A minibinder against a Solitalea cell wall-associated hydrolase

The target is the cell wall-associated hydrolase (invasion-associated protein) from Solitalea, or possibly one domain of it.

Target sequence: MKNVKPKLYVLILLISFSACGTKKIASTGYPGSSGYVTELNAKTYATVKDKYILGFYAQELGINEKDLKDISLYRFIDEWMGVPYRIGGNSKSGIDCSGLTNLLYRNVYQVAIPRTTSQIYNKISTKPYTNLNEGDIVFMNYDGKKNSHVGIYLRNGRFFHASTSKGVMISDFNQPWYKKAYSVGGEVKR

Starting binder sequence: MTPAEGRRRRHAERFQEGERLFREEIERLLASGEATAENLEKAAKALYARRREVSRQYDEEKRRE

Computed backbone of the complex, before any changes:
């Protein structure tokens, strides 16, 4: 016992336990009280996530990261990505195209717009496709029905919507099917 | 359940699994003191690579039908 320091490995576990002070020295590699280290880790995680969100979506949109400015928009997009489509849905268990558009405008822009696709259409001032800006509303014709689907224009022909087949996603008006489906777009009337 | 309904359900499940795996990895890195900027970026890259793969799997299954 005295000649061996094997208890140092046990003490190393205890030092690890002490260094953790539970969980005290976190992602930043900084030691501290367990609560303090946990708070620092949460800050580091939130900061890195924000930078990564803009970088990822800039890549998806084919633009430079510095050209994306609206972190609240892309946080919303990332939060809702993959949610399944459900007619009349308003939640993470399912949402429809006009519901997603309505919710985005309320949460990102603090603007109330109607709940249904046709009512939203009545609230826009149309503009040429080449004049669309990030956040403008876009309409598509599905199955021969005019303005039957709605989404949010982003950049370079990409738009954010609740796809009836894939759920919430970013799609591309440059793809042949969506190019044919495109109807009209514009900004919300004042 | 129709084949299209099955495909959509599997797609949603795969997407949700990717999100869970990402959260678990972040939690693991935080708990172990390994949540460096490099490791967080690596975890995030894996998440988005998986999202692209899940989308590709959906398209492939639809094409086979």
């Amino acid at each position: 016992m005295k000649n061996v320091k094997p208890k140092l490995y046990v003490l190393i576990l205890l030092i690890s336990f002490s260094a953790c002070g539970t969980k005290k020295i976190a992602s930043t590699g900084y030691p501290g009280s367990s609560g303090y280290v946990t708070e620092l880790n949460a800050k580091t995680y939130a900061t890195v996530k924000d930078k990564y969100i803009l970088g990822f979506y800039a890549q998806e949109l084919g633009i430079n990261e510095k050209d994306l400015k609206d972190i609240s928009l892309y946080r919303f997009i990332d939060e809702w990505m993959g949610v399944p489509y459900r007619i009349g849905g308003n939640s993470k268990s399912g949402i429809d195209c006009s519901g997603l558009t309505n919710l985005l405008y309320r949460n990102v822009y603090q603007v109330a717009i109607p709940r249904t696709t046709s009512q939203i259409y009545n609230k826009i001032s149309t503009k040429p496709y080449t004049n669309l800006n990030e956040g403008d509303i876009v309409f598509m014709n599905y199955d021969g029905k005019k303005n039957s689907h709605v989404g949010i224009y982003l950049r370079n022909g990409r738009f954010f919507h609740a796809s009836t087949s894939k759920g919430v996603m970013i799609s591309d008006f440059n793809q042949p099917w969506y190019k044919k489906a495109y109807s009209v777009g514009g900004e919300v009337k004042r | 359940m129709t084949p299209a309904e099955g495909r959509r359900r599997r797609h949603a499940e795969r997407f949700q699994e990717g999100e869970r795996l990402f959260r678990e990895e972040i939690e693991r890195l935080l708990a172990s003191g390994e949540a460096t900027a490099e490791n967080l970026e690596k975890a995030a890259k894996a998440l988005y690579a998986r999202r692209r793969e899940v989308s590709r799997q959906y398209d492939e299954e639809k094409r086979r039908e």

All structures and effects on binding described here are computed predictions, not laboratory measurements.

Round 1. The working design, meaning the best so far, is at first the starting binder. G33L replaces a loop glycine that has no lasting contact with the target. Predicted affinity is far lower, and the edit is dropped. The variant cannot be placed reliably on the target. Lost contacts at this position cannot explain that, but the loop may need a backbone turn that glycine makes more easily than leucine.

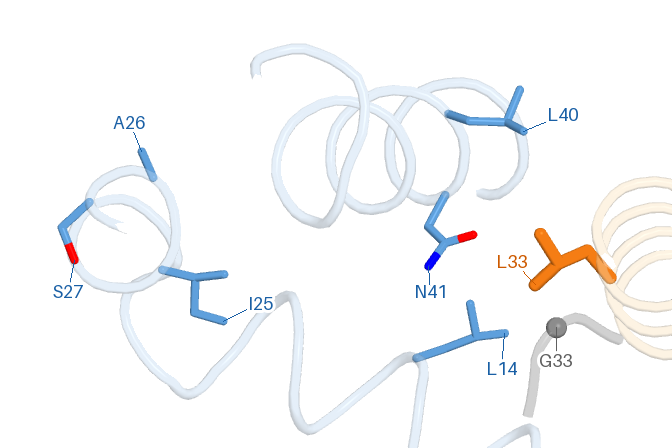
The binder's G33L edit, with the old residue in gray, the new one in orange and target residues, including I25, A26, S27 and N41, in blue. Each close-up shows one of several predicted models, with close polar atoms joined by dashes; a bond that most other predictions lack is treated as absent in the text.

Round 2. Y48I changes a tyrosine in the binder's second helix that rests against target F56 and hydrogen-bonds to target D78. The variant is predicted to bind worse, so tyrosine stays. No dependable binding arrangement emerges. Isoleucine is short, branched and nonpolar, and may lack the reach and polar tip that suit this site.

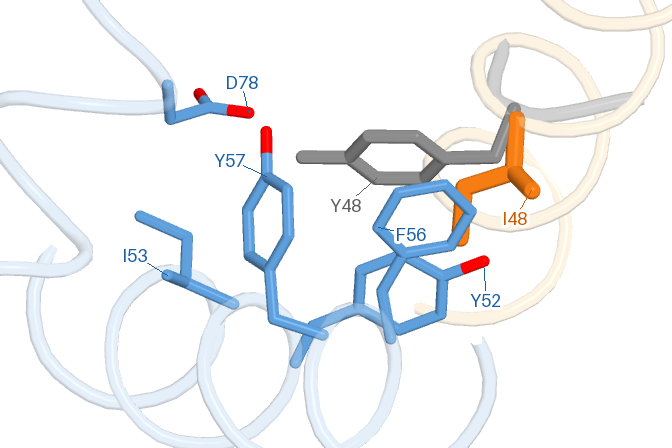
The binder's Y48I edit with target Y52, I53, F56, Y57 and D78.

Round 3. I26V shortens a first-helix residue touching target Y45, and T36Q alters a loop residue with no regular target partner. Predicted affinity is about the same, and neither edit is kept. The binder shifts, but valine still meets target Y45, which suggests that a smaller hydrophobic group suffices.

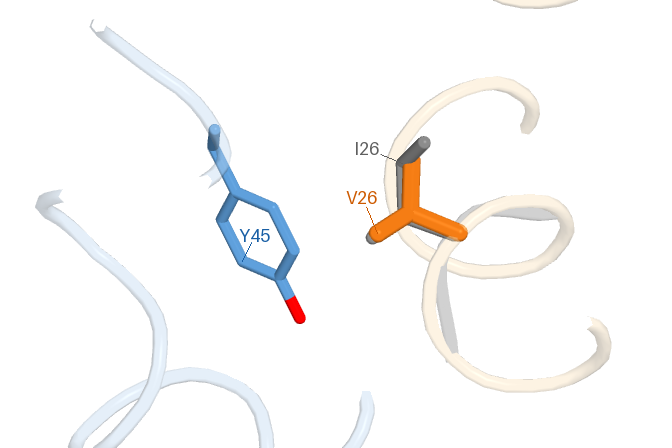
The binder's I26V edit beside target Y45.

Round 4. K45Y and D59G both fall in the second helix, where the lysine has no consistent target contact and the aspartate forms a salt bridge with target K166. The pair is predicted to be damaging and is discarded. The modelled complex is too uncertain to read. Glycine removes a charge and can weaken a helix, but its effect cannot be separated from the tyrosine's.

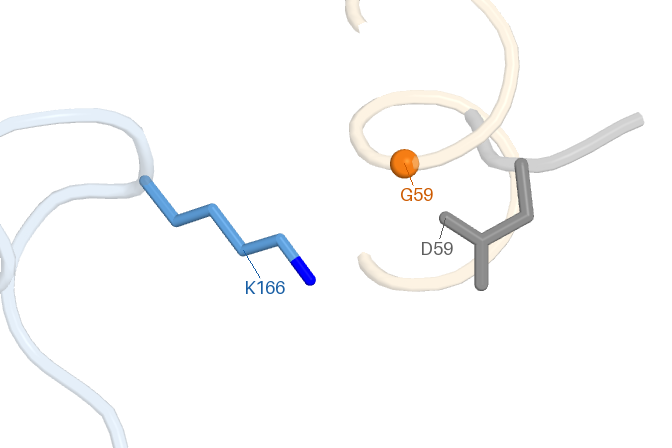
The binder's D59G edit beside target K166.

Round 5. R51E reverses the charge of a second-helix arginine that forms a salt bridge with target D78, hydrogen-bonds to target Y57 and leans on target M81. The result is a much poorer predicted binder, and arginine remains. The variant finds no convincing position on the target, plausibly because glutamate would bring its negative charge up against that of target D78.

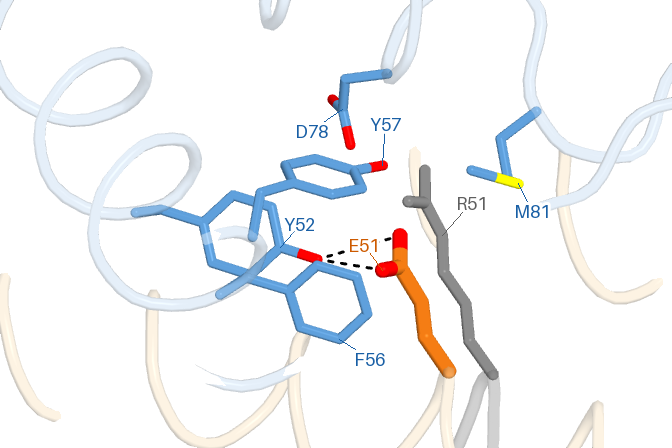
The binder's R51E edit with target Y52, F56, Y57, D78 and M81.

Round 6. A44F enlarges a second-helix alanine that touches target Y52. Predicted affinity is higher, and the variant becomes the working design. The ring lies among target Y45, V48, K49 and Y52, while a shift brings binder L40 against target T44 and Y45, and binder E41 against target V48. Phenylalanine probably covers a hydrophobic patch of the target helix that alanine leaves largely open.

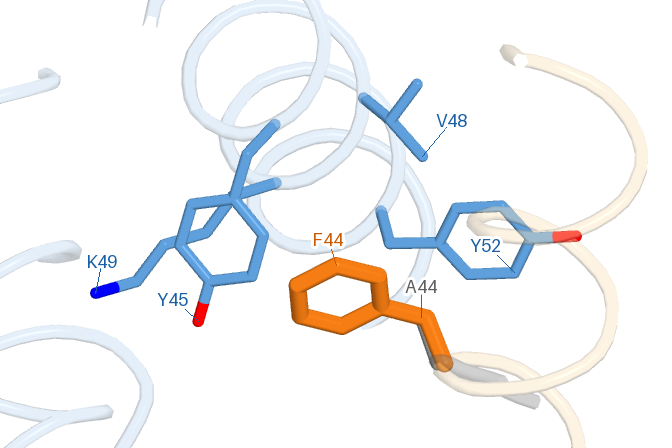
The binder's A44F edit with target Y45, V48, K49 and Y52.

Round 7. Y58W replaces a tyrosine, late in the second helix, that hydrogen-bonds to the backbone of target S165 and lies along target K166. This variant is predicted to bind better and is carried forward. Tryptophan contacts target K166 and M169 and makes a backbone hydrogen bond with that lysine. Its broader ring may cover the target loop more fully, although the binder also moves and its D59 loses the salt bridge to target K166.

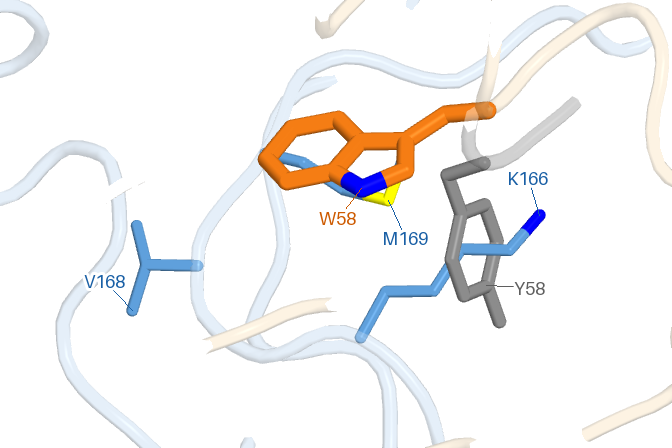
The binder's Y58W edit with target K166, V168 and M169.

Round 8. L47R and R63E change the second helix at a leucine with no stable target contact and an arginine that only grazes target K166. Together they are predicted to be advantageous, and both join the working design. Binder R47 forms a salt bridge with target D78, while binder E63 has no steady partner. In the adjusted complex, binder W58 trades target M169 for S165. The new charge pair is a plausible cause, but neither edit is tested alone.

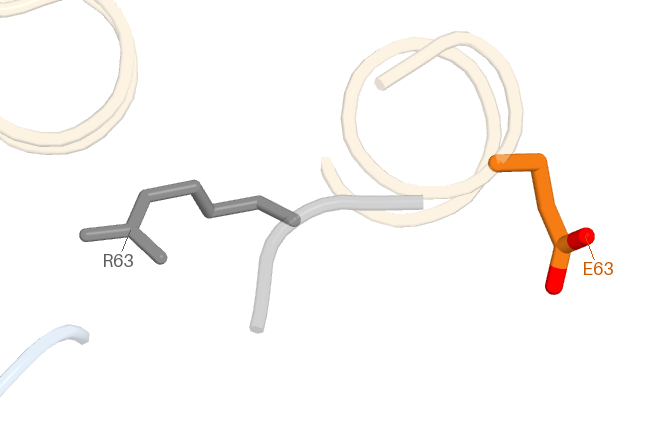
The binder's R63E edit, with no target residue near enough to be drawn.

Round 9. R23A trims a first-helix arginine that does not consistently engage the target. Predicted affinity hardly changes, and the working design stands. The binder moves, but alanine is equally unengaged, so this side chain seems to matter little to recognition.

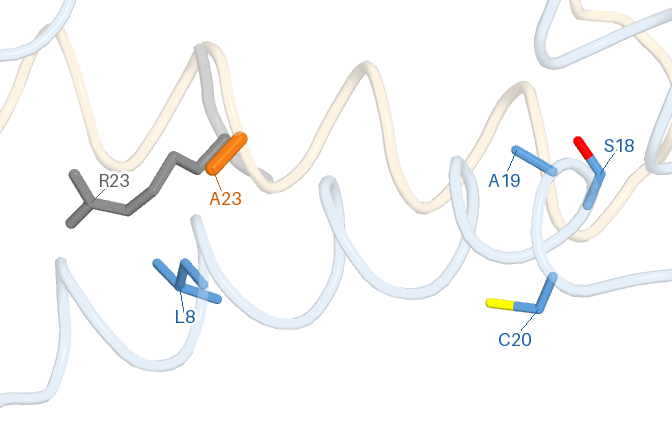
The binder's R23A edit with target L8, S18, A19 and C20.

Round 10. A12L enlarges a first-helix alanine with no persistent target contact. The edit is predicted to be tolerated, without clear benefit, and is not adopted. Leucine reaches target P84, but this contact at the rim of the interface perhaps buries too little surface to matter.

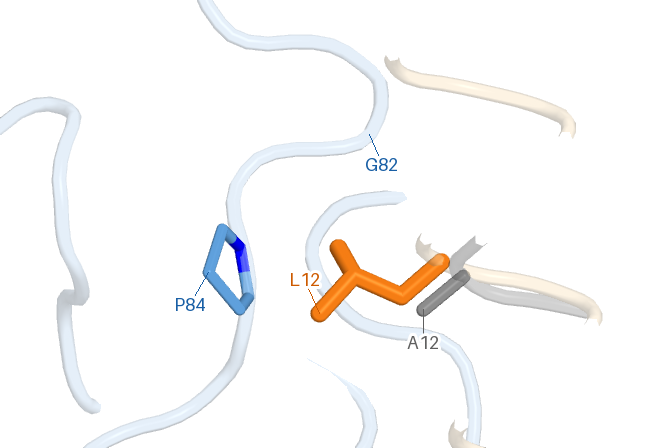
The binder's A12L edit with target G82 and P84.

Round 11. E27A removes a first-helix charge that has no regular partner on the target. The variant is predicted to bind about as well, and glutamate is retained. Alanine merely brushes target Y30, consistent with a peripheral position.

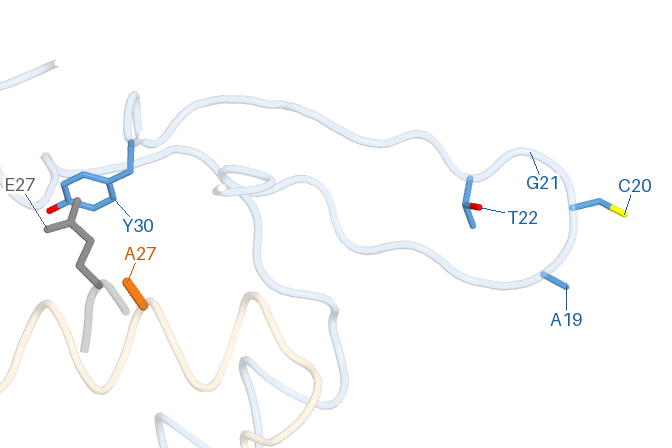
The binder's E27A edit with target A19, C20, G21, T22 and Y30.

Round 12. F44V shrinks the binder residue lying among target Y45, V48, K49 and Y52, while W58Y restores tyrosine where tryptophan meets target S165 and K166. Predicted affinity is far lower, and both edits are rejected. Valine holds only target Y52, whereas tyrosine keeps the tryptophan's partners. This points toward lost packing at binder position 44, though the paired edits leave the cause unproven.

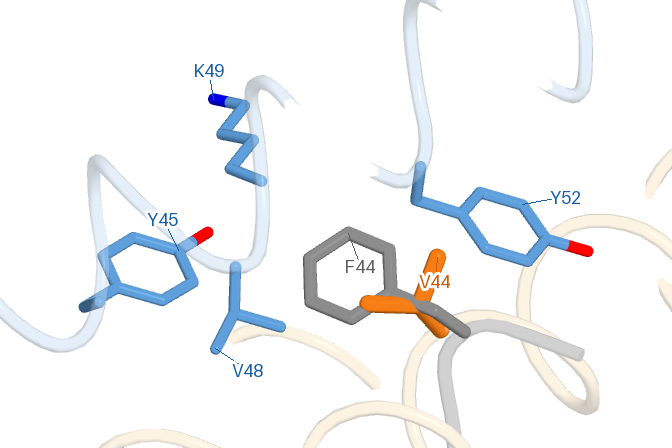
The binder's F44V edit with target Y45, V48, K49 and Y52.

Round 13. S55D puts an acid in place of a second-helix serine that now makes only glancing contact with target K166. The variant is a better predicted binder and takes over as the working design. Aspartate forms a salt bridge with that lysine, and binder A35 settles against target N41 as the complex adjusts. Pairing opposite charges likely explains the gain.

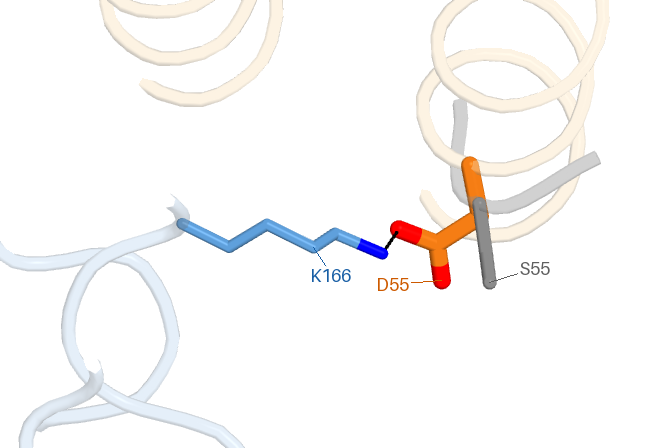
The binder's S55D edit beside target K166.

Round 14. F15D replaces a first-helix ring resting on target M81 and G82, and F44Y adds a hydroxyl to the ring among target Y45, V48, K49 and Y52. The variant is predicted to bind much worse and is set aside. Aspartate keeps target G82 but loses M81, while tyrosine gains a hydrogen bond to target Y45 but loses V48. Either edit could be costly, since polar groups give up favorable contact with water when pressed against nonpolar surface.

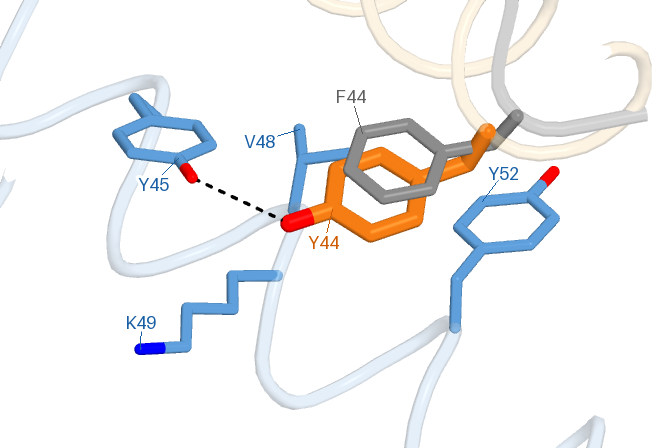
The binder's F44Y edit with target Y45, V48, K49 and Y52.

Round 15. Y48K exchanges the binder tyrosine that now contacts target Y52 and F56 and hydrogen-bonds to target D78. Predicted affinity is essentially unchanged, and tyrosine is kept. Lysine runs along target F56 and hydrogen-bonds to target Q59. Its long carbon chain and polar end may supply what isoleucine lacks in round 2, although the surrounding design now differs.

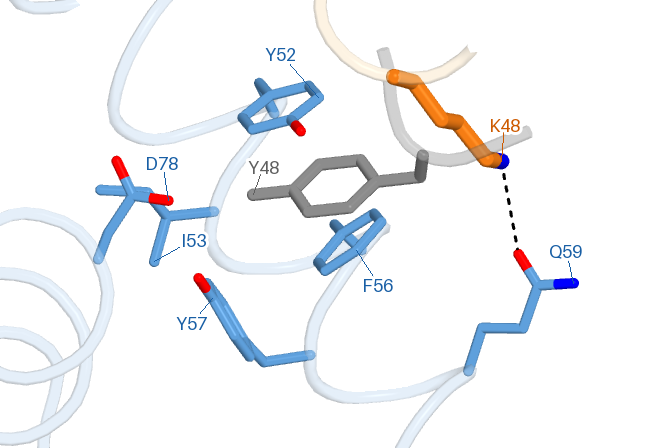
The binder's Y48K edit with target residues including Y52, F56, Q59 and D78.

Round 16. R51Y replaces the binder arginine that touches target M81, hydrogen-bonds to target Y57 and engages target D78 through both its charge and its backbone. The edit is predicted to be tolerated but brings no gain, so it is left out. Tyrosine gives up the polar links and lies against target F56 and M81. That packing may compensate, and the result suggests that round 5 reflects repulsion more than a strict need for arginine. Binder R47 is also now available to pair with target D78.

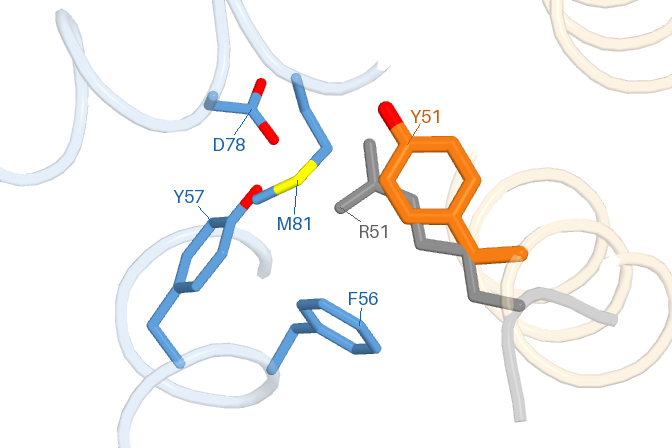
The binder's R51Y edit with target F56, Y57, D78 and M81.

Round 17. W58Y, this time alone, changes the binder tryptophan lying against target S165 and K166. The variant is a comparable predicted binder, and tryptophan stays. Tyrosine still contacts target K166, and salt bridges return between binder R52 and target E60 and between binder D59 and target K166. Tryptophan's earlier advantage thus seems to depend on context. F44V becomes the likelier cause of the loss in round 12, though that design lacks binder D55.

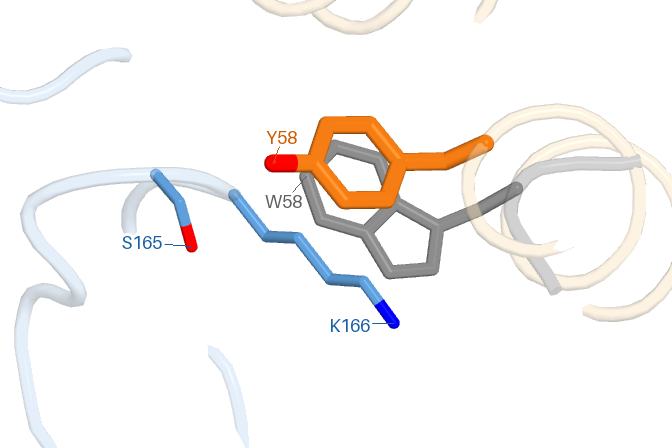
The binder's W58Y edit with target S165 and K166.

Round 18. L40Y enlarges a second-helix leucine seated against target T44, Y45 and V48. Predicted affinity stays about level, and the edit is not taken up. Tyrosine keeps those neighbors and adds packing and a hydrogen bond with target N41, but binder A35 loses its contact with that asparagine, so the changes may cancel.

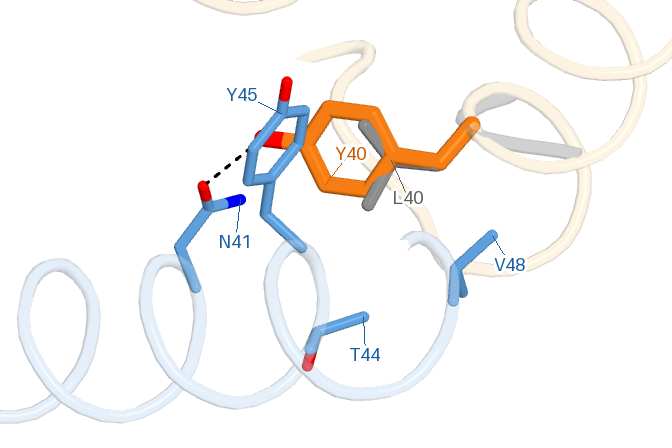
The binder's L40Y edit with target N41, T44, Y45 and V48.

The best design overall is the working design from round 13, carrying A44F, L47R, S55D, Y58W and R63E. It is predicted to bind far better than the starting binder, and its interface is modelled with confidence.

Final binder sequence: MTPAEGRRRRHAERFQEGERLFREEIERLLASGEATAENLEKAFKARYARRREVDRQWDEEKERE

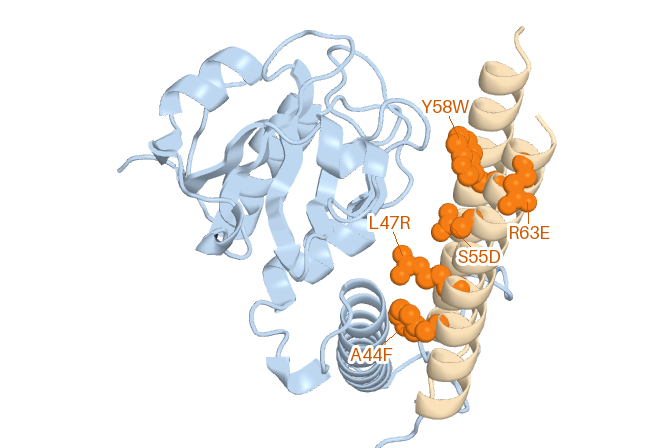
The whole final complex, with the target in pale blue, the binder in pale orange and the side chains that differ from the start as orange spheres.

The predictions favor a binder that combines hydrophobic coverage with complementary charges. At binder position 44 they favor phenylalanine, spanning target Y45, V48, K49 and Y52, supported by leucine or tyrosine at binder position 40 and an aliphatic residue at 26. Near target D78 they favor binder R47, tested only together with E63. Binder positions 48 and 51 appear to need long side chains with polar ends: tyrosine or lysine at 48, and arginine or tyrosine at 51. Target K166 is best met by aspartate at binder position 55 and an aromatic ring at 58, while binder F15 covers target M81 and G82.

The predictions argue against an acid at binder position 51, a small residue at 44, isoleucine at 48 and leucine in place of the loop glycine at 33. They also disfavor the binder edits F15D with F44Y, and K45Y with D59G, each known only as a pair.